Client: The target is a DUF3077 domain-containing protein, and the site is largely helical: leucines, alanines and aromatic rings, with aspartates, an arginine and a histidine set among them. A binder has to cover the greasy surface without leaving those polar groups unanswered. The two sequences come first.
Target: MNNTSPPQLSNLKTVGLTTFLYCSERPLFQVCPGLPIGDALAQASDLLSLAKAFAEDAAYSKDSDRHAWAAHYLTAMGKAVVDDVVQALAA
Starting binder: MSKLKFLKELFDDLVEDDDLAKKLAEEVLKSNPDKFQKFYNYAKSKGISEKDIYALIVLLGVYLQYYNN
What does the starting design already do at this site?

Consultant: It is a 69-residue minibinder, and everything said here about its contacts and its binding comes from a structure prediction model, not from a laboratory. In that model, binder helix 1 sets Leu7, Lys8 and Phe11 against the target's Leu50, Ala53 and Phe54, and Lys8 also forms a salt bridge with Asp57. Phe39 on helix 3 covers Leu28 and Tyr73. On helix 4, Leu56, Leu59 and Tyr63 line the target's stretch from Trp69 to Met77, while Asp52 pairs with Arg66.

Client: The first round makes two substitutions: serine 2 to asparagine, in the loop before helix 1, and leucine 60 to isoleucine, on helix 4. Is the result predicted to be a worse binder than the starting design?

Consultant: No, it is predicted to bind better, and it becomes the baseline. Leu60 rests on the target's Tyr73, whereas Ile60 touches Leu21, Tyr73 and Met77. A branched, nonpolar side chain plausibly suits those neighbors. Position 2 has no steady contact before or after, so the visible change is at 60, though this round does not separate the two.

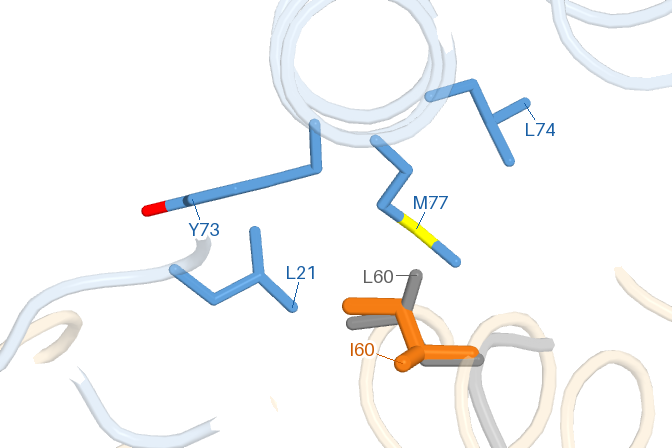
Leucine 60 to isoleucine, near the target's Leu21, Tyr73, Leu74 and Met77; the old side chain is gray, the new one orange and the target's residues blue. Here and below, any dashes link polar atoms that lie close in one sampled model; a bond that most other predictions lack is treated as absent in the text.

Client: Next, alanine 43 on helix 3 goes to asparagine and alanine 55 on helix 4 to leucine. Does that weaken the modelled interaction?

Consultant: No, the interaction is expected to tighten, and both substitutions join the baseline. Ala43 only brushes the target's Tyr73; Asn43 packs against it and hydrogen-bonds to it. Leu55 just grazes Arg66, and Glu16 loses its salt bridge with that same arginine. A polar side chain finding a polar partner at Tyr73 is a likely benefit, but Leu55's share is unknown.

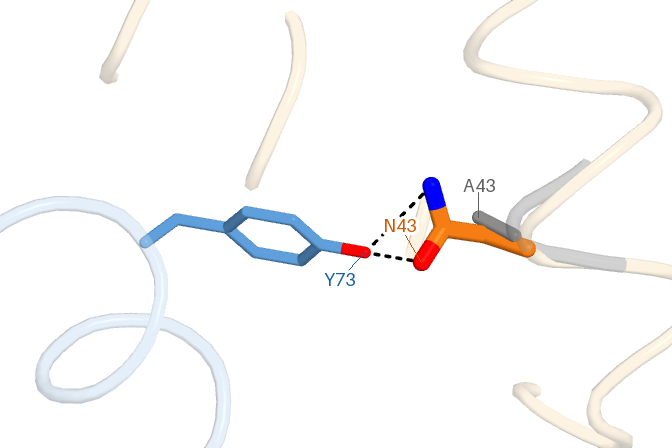
Alanine 43 to asparagine, beside the target's Tyr73.

Client: Now asparagine 32, in a loop, to tyrosine, and lysine 35, on helix 3, to glutamine. Does this variant retain, exceed or fall short of the baseline's predicted binding?

Consultant: It retains it, by prediction, so the baseline stays as it is. Tyr32 packs on the target's Phe29, which Asn32 barely reaches. Gln35 still lies against Leu28 and Phe29 but gives up Lys35's hydrogen bond to the backbone of Leu28, and Leu7 loses its contact with Leu50. The added aromatic contact may simply offset those losses.

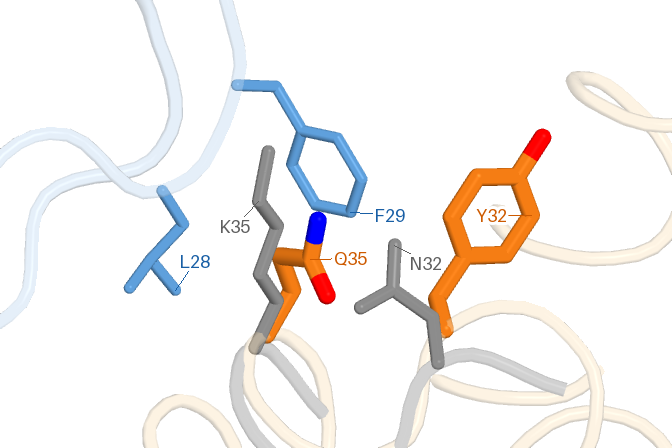
Lysine 35 to glutamine and asparagine 32 to tyrosine, near the target's Leu28 and Phe29.

Client: Take leucine 29 on helix 2 to isoleucine, together with lysine 38 on helix 3 to isoleucine. In what direction, if any, should binding move?

Consultant: In no direction; predicted binding stays put, and neither substitution is kept. Lys38 packs on the target's Leu28, and Ile38 covers Leu28 and Cys23. Position 29 makes no steady contact either way. Lys35 loses its hydrogen bond to the backbone of Leu28, which may cancel what the greasier side chain gains.

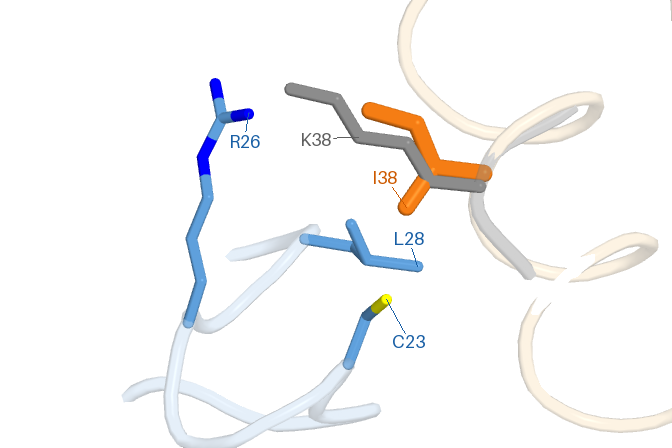
Lysine 38 to isoleucine, near the target's Cys23, Arg26 and Leu28.

Client: Two tyrosines on helix 4 change in the next round: tyrosine 63 to leucine and tyrosine 67 to threonine. Is this predicted to be a worse binder than the baseline?

Consultant: Yes, it is predicted to bind worse, and the baseline is unchanged. Tyr63 packs on the target's Leu47 and Met77 and hydrogen-bonds to Gln43; Leu63 keeps only Leu47. Tyr67 packs on Gln43 and Asp46 and hydrogen-bonds to Asp46; Thr67 keeps only the Gln43 contact. The smaller side chains probably reach too little, but the cost cannot be divided between them.

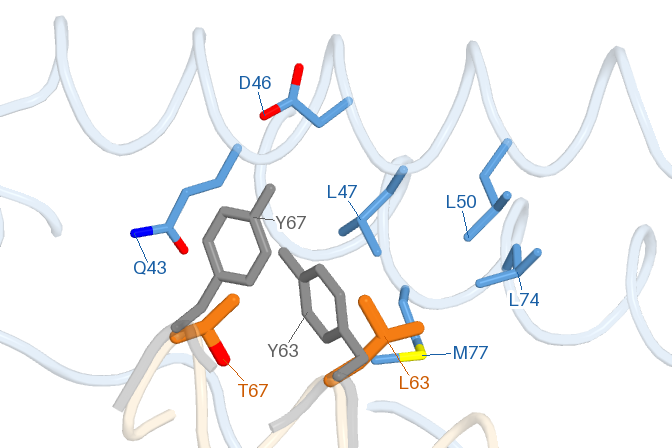
Tyrosine 63 to leucine and tyrosine 67 to threonine, near the target's Gln43, Asp46, Leu47, Leu50, Leu74 and Met77.

Client: Then phenylalanine 11 on helix 1 to isoleucine, with tyrosine 42 on helix 3 to threonine. Does the pair weaken the interaction?

Consultant: Yes, and the predicted weakening is large, so the baseline holds. Phe11 covers the target's Phe54, Arg66, His67 and Ala70, while Ile11 keeps only Phe54. Tyr42 packs on Cys23, which Thr42 merely grazes. Asp18 gains a salt bridge with Arg66, yet losing two aromatic rings at once likely outweighs it.

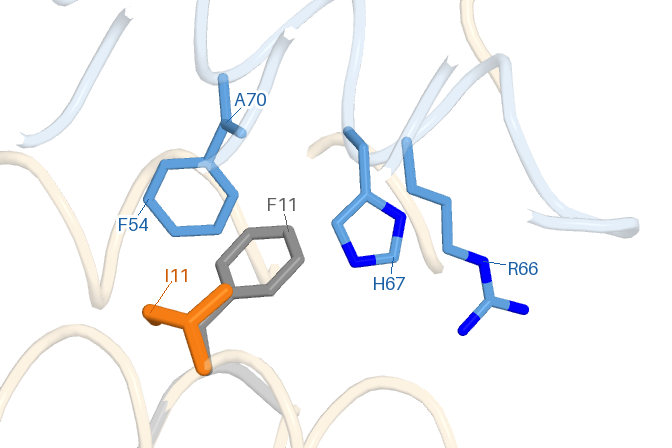
Phenylalanine 11 to isoleucine, near the target's Phe54, Arg66, His67 and Ala70.

Client: A triple substitution follows: asparagine 2 to tyrosine, valine 15 on helix 1 to alanine, and tyrosine 63 to valine. Does it retain, exceed or fall short of the baseline's predicted binding?

Consultant: It exceeds it, by prediction, and all three go into the baseline. Tyr2 packs on the target's Ser49 and Leu50, where Asn2 touches nothing steadily. Ala15 only brushes Arg66, which Val15 packs against. Val63 keeps Leu47 and Met77 but drops the hydrogen bond to Gln43. The new aromatic contact at position 2 is a plausible contributor, though not an isolated one.

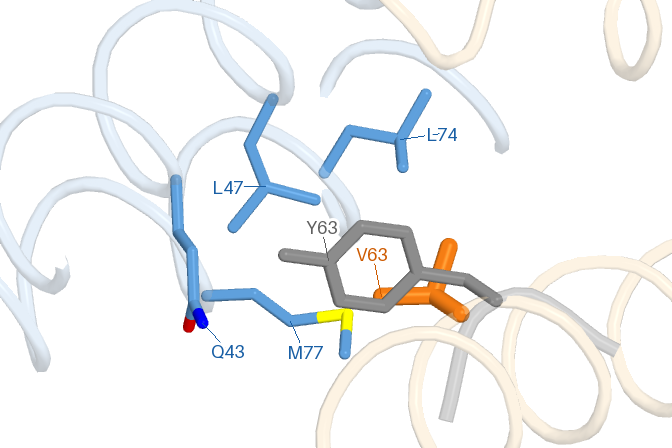
Tyrosine 63 to valine, near the target's Gln43, Leu47, Leu74 and Met77.

Client: What about arginine at two greasy positions, leucine 7 to arginine and phenylalanine 39 to arginine? In what direction would predicted binding move?

Consultant: Downward, and by a large predicted margin; the baseline stays. Leu7 packs on the target's Leu50, which Arg7 barely meets. Arg39 keeps Leu28, adds Leu21 and swaps packing on Tyr73 for a hydrogen bond to it. Leu4 also loses Asp46, Leu47 and Leu50. Two charges placed among nonpolar neighbors probably cost more than one hydrogen bond returns.

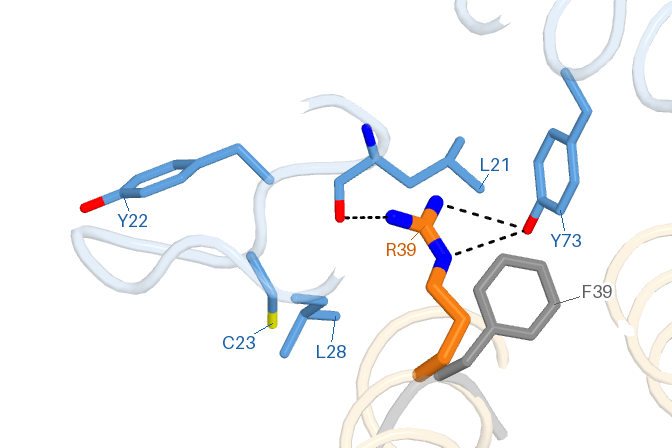
Phenylalanine 39 to arginine, near the target's Leu21, Tyr22, Cys23, Leu28 and Tyr73.

Client: On helix 4, isoleucine 60 to threonine and tyrosine 67 to arginine. Is that variant a worse binder than the baseline, as predicted?

Consultant: No, it is predicted to bind about the same, and the baseline is kept. Thr60 holds on to the target's Met77 but not Leu21 or Tyr73. Arg67 leaves Gln43, Leu47 and Asp46, packs on Cys32 instead and hydrogen-bonds to the backbone of Gln30. Those new contacts may make up for the lost ones.

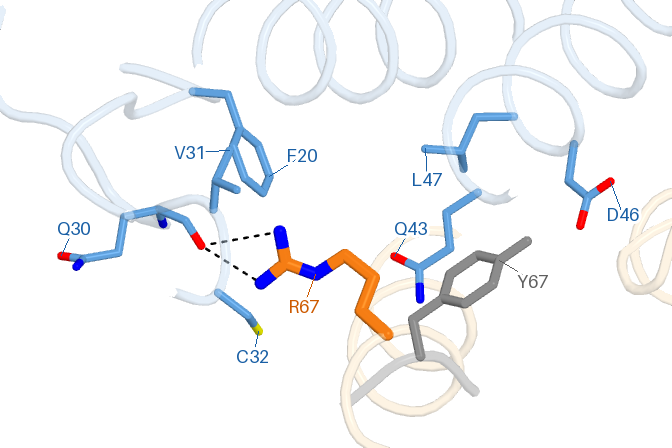
Tyrosine 67 to arginine, near the target's Phe20, Gln30, Val31, Cys32, Gln43, Asp46 and Leu47.

Client: Helix 1 now has lysine 8 to leucine and aspartate 12 to tyrosine. Does this weaken the modelled interaction?

Consultant: Yes, it is expected to weaken it greatly, so neither is adopted. Leu8 still packs on the target's Ala53 and Phe54 and adds Leu50, but the salt bridge between Lys8 and Asp57 is gone. Tyr12 hydrogen-bonds to Asp57 and packs on His67, replacing Asp12's hydrogen bond to His67. Asp57 losing its positive partner is a likely cause, though the two substitutions are not separated.

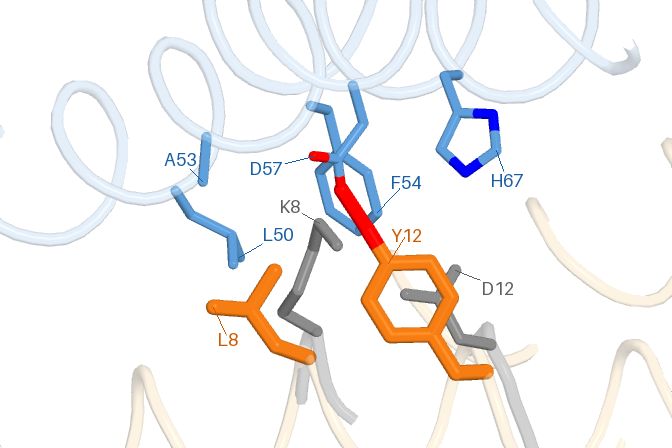
Lysine 8 to leucine and aspartate 12 to tyrosine, near the target's Leu50, Ala53, Phe54, Asp57 and His67.

Client: Three at once: lysine 3, in the first loop, to arginine, asparagine 43 to methionine, and leucine 59 on helix 4 to isoleucine. Does the variant retain, exceed or fall short of the baseline?

Consultant: It is predicted to retain the baseline's binding, and the baseline does not change. Arg3 forms a salt bridge with the target's Asp46, which Lys3 barely meets. Met43 packs on Trp69 and Tyr73 but loses the hydrogen bond to Tyr73. Ile59 keeps Leu74 and gives up Phe54 and Ala70. Gains and losses may balance.

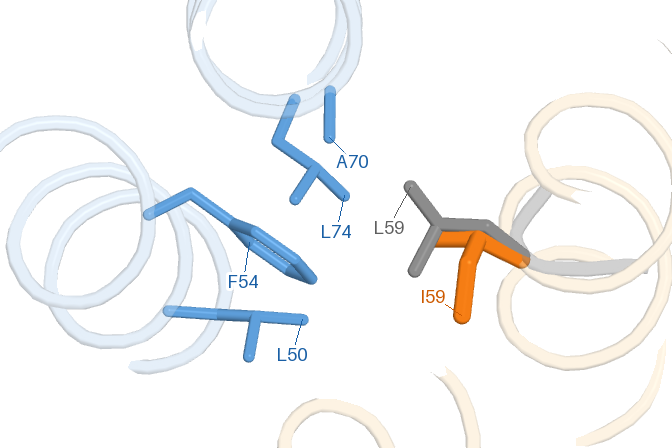
Leucine 59 to isoleucine, near the target's Leu50, Phe54, Ala70 and Leu74.

Client: Lysine 38 to isoleucine comes back, this time with glutamate 27 on helix 2 to lysine. In what direction does predicted binding go?

Consultant: Upward, by prediction, and both become part of the baseline. Ile38 packs on the target's Cys23 and Leu28, where Lys38 has Leu28 alone. Position 27 has no steady contact before or after. A nonpolar side chain fits this spot, but the same substitution makes no predicted difference alongside isoleucine 29, so the credit remains open.

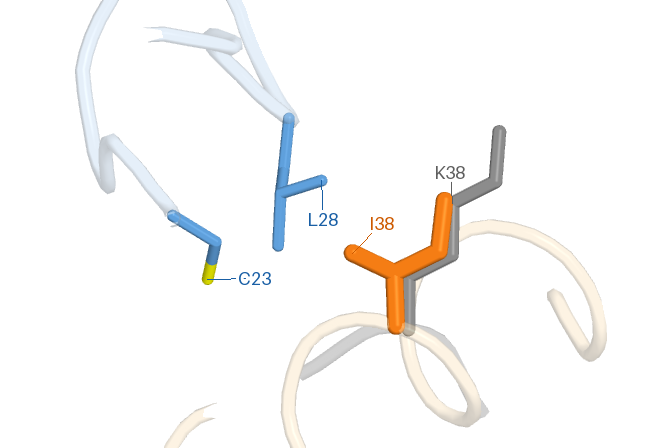
Lysine 38 to isoleucine, near the target's Cys23 and Leu28.

Client: Tyrosine 2 to asparagine, with asparagine 32 to tyrosine: is this a worse binder than the new baseline?

Consultant: No, predicted binding is about the same, and the baseline stands. Tyr2 packs on the target's Ser49 and Leu50. Asn2 instead packs on Asp46 and hydrogen-bonds to Ser49 and to the backbone of Asp46. Tyr32 packs on Phe29, while Lys35 loses its packing on Leu28. Polar contacts at position 2 may stand in for the aromatic one.

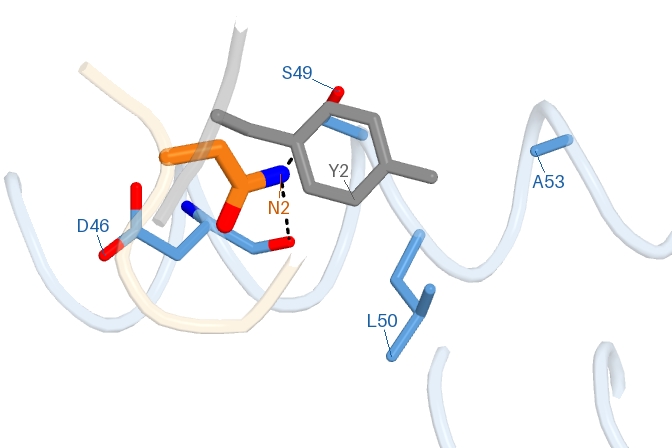
Tyrosine 2 to asparagine, near the target's Asp46, Ser49, Leu50 and Ala53.

Client: And tyrosine 2 to phenylalanine, with asparagine 43 to serine? Does that weaken the interaction?

Consultant: No, it is predicted to be essentially unaffected, and the baseline remains. Phe2 keeps the target's Ser49 and Leu50 and adds Asp46, so the tyrosine's hydroxyl seems dispensable. Ser43 barely touches Tyr73 and loses Asn43's hydrogen bond to it. Leu4 also gives up Asp46 and Leu47.

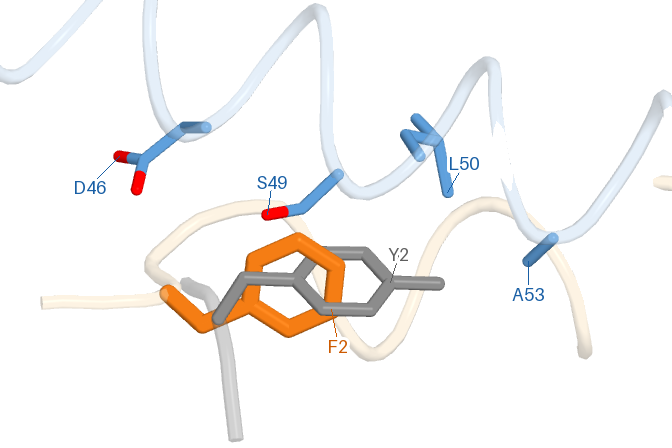
Tyrosine 2 to phenylalanine, near the target's Asp46, Ser49, Leu50 and Ala53.

Client: Keep serine for asparagine 43, but take tyrosine 2 to arginine. Does this retain, exceed or fall short of the baseline's predicted binding?

Consultant: It retains it, by prediction, and the baseline is still unchanged. Arg2 only grazes the target's Asp46, having lost Ser49 and Leu50. Ser43 again barely meets Tyr73, and Lys46 loses its hydrogen bond to that residue. The contacts thin out, and they do not explain why predicted binding holds.

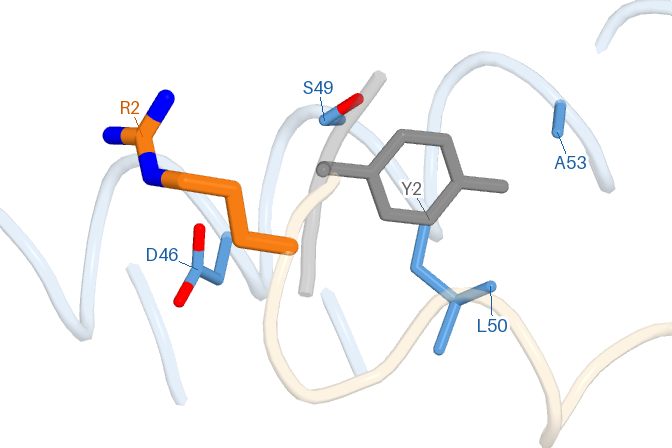
Tyrosine 2 to arginine, near the target's Asp46, Ser49, Leu50 and Ala53.

Client: Next, leucine 7 to methionine and leucine 55 to phenylalanine. In what direction would that move binding?

Consultant: Downward, by prediction, so the baseline is kept. Met7 barely touches the target's Leu50, which Leu7 packs on. Phe55 adds Phe54 to the Arg66 contact that Leu55 already has. Meanwhile Tyr2 loses Ser49 and Leu50, and Leu4 loses Leu47. The weaker cover over Leu50 is a likely reason, though either substitution could be behind it.

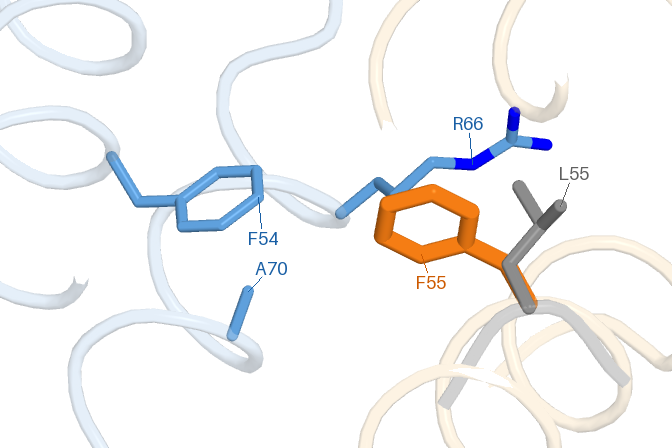
Leucine 55 to phenylalanine, near the target's Phe54, Arg66 and Ala70.

Client: Two ring substitutions: phenylalanine 39 to histidine and isoleucine 60 to phenylalanine. Is the variant a worse binder than the baseline?

Consultant: Yes, it is predicted to bind far worse, and the baseline stays. His39 keeps the target's Leu28 but loses Tyr73. Phe60 touches the same Leu21, Tyr73 and Met77 as Ile60. The more polar ring at 39 is the likelier problem, but the extra bulk at 60 cannot be ruled out.

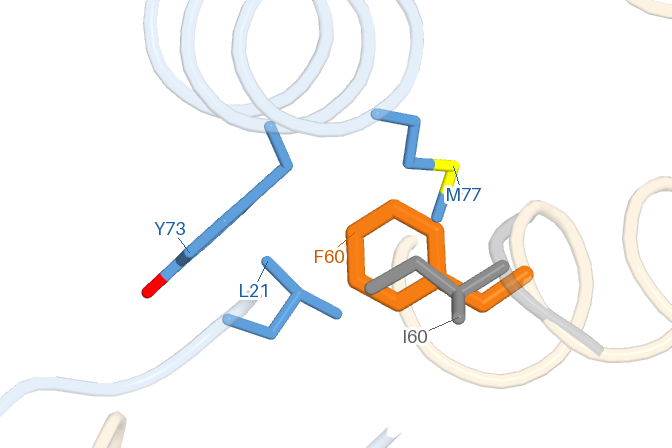
Isoleucine 60 to phenylalanine, near the target's Leu21, Tyr73 and Met77.

Client: Finally, aspartate 12 to lysine with tyrosine 67 to glutamate. Does this weaken the modelled interaction?

Consultant: Yes, it is expected to weaken it, and the baseline is left as it was. Lys12 has no steady contact, so Asp12's hydrogen bond to the target's His67 is gone. Glu67 loses the hydrogen bond to Asp46 and only grazes its surroundings, Gln43 and Leu47 included. Losing both hydrogen bonds is a plausible reason.

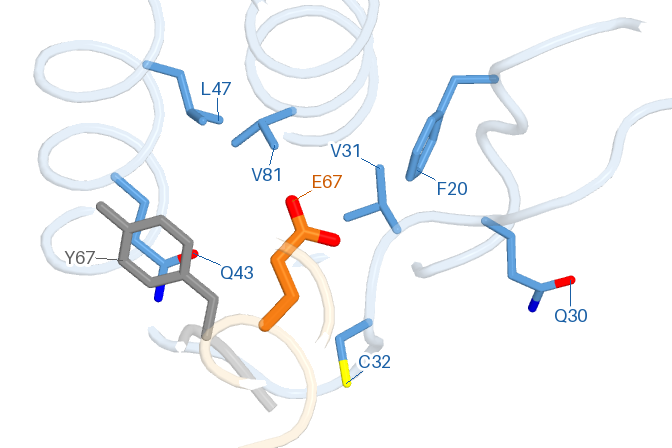
Tyrosine 67 to glutamate, near the target's Phe20, Gln30, Val31, Cys32, Gln43, Leu47 and Val81.

Client: Which design stands as the overall best?

Consultant: The baseline set by the round pairing lysine 27 with isoleucine 38. It is predicted to bind far better than the starting design, and it also carries tyrosine 2, alanine 15, asparagine 43, leucine 55, isoleucine 60 and valine 63.
Final binder: MYKLKFLKELFDDLAEDDDLAKKLAEKVLKSNPDKFQIFYNYNKSKGISEKDIYLLIVLIGVVLQYYNN

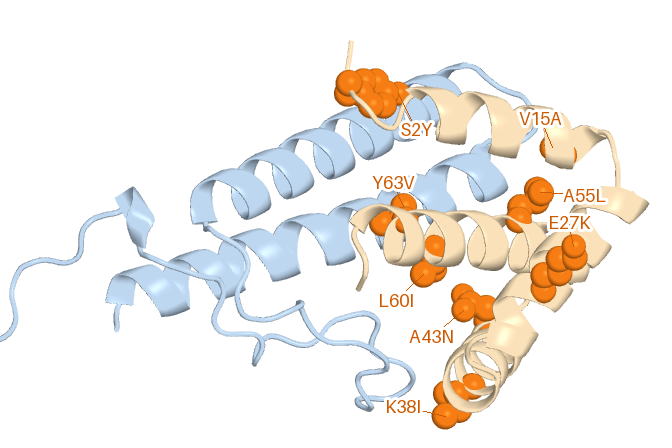
The whole final complex, with the target pale blue, the binder pale orange, and the side chains that differ from the start shown as orange spheres.

Client: So what does this target want from a binder?

Consultant: The predictions favor a nonpolar core with a few well-matched polar contacts. Phe11 and Phe39 look like aromatic anchors, against Phe54, Arg66 and Ala70 and against Leu28 and Tyr73; every round that replaces either is predicted to be far worse, though always with a second substitution. Leu7 is best left as leucine over Leu50, with the same caution. Position 38 accepts isoleucine beside Cys23 and Leu28, and valine serves at 63 against Leu47 and Met77. Isoleucine works at 60, yet threonine there, paired with arginine 67, costs nothing in the predictions.

Among polar positions, Lys8 is worth keeping for Asp57 and Asp12 for His67. Tyr67 suits Gln43, Leu47 and Asp46; threonine and glutamate appear only in weaker variants, while arginine seems tolerated. Position 2 is forgiving, and so is 43, where asparagine can bond to Tyr73 but serine and methionine also pass. What to avoid, as far as paired substitutions can show, is charge or extra polarity at 7 and 39, shrinking the ring at 11, and removing the positive charge at 8.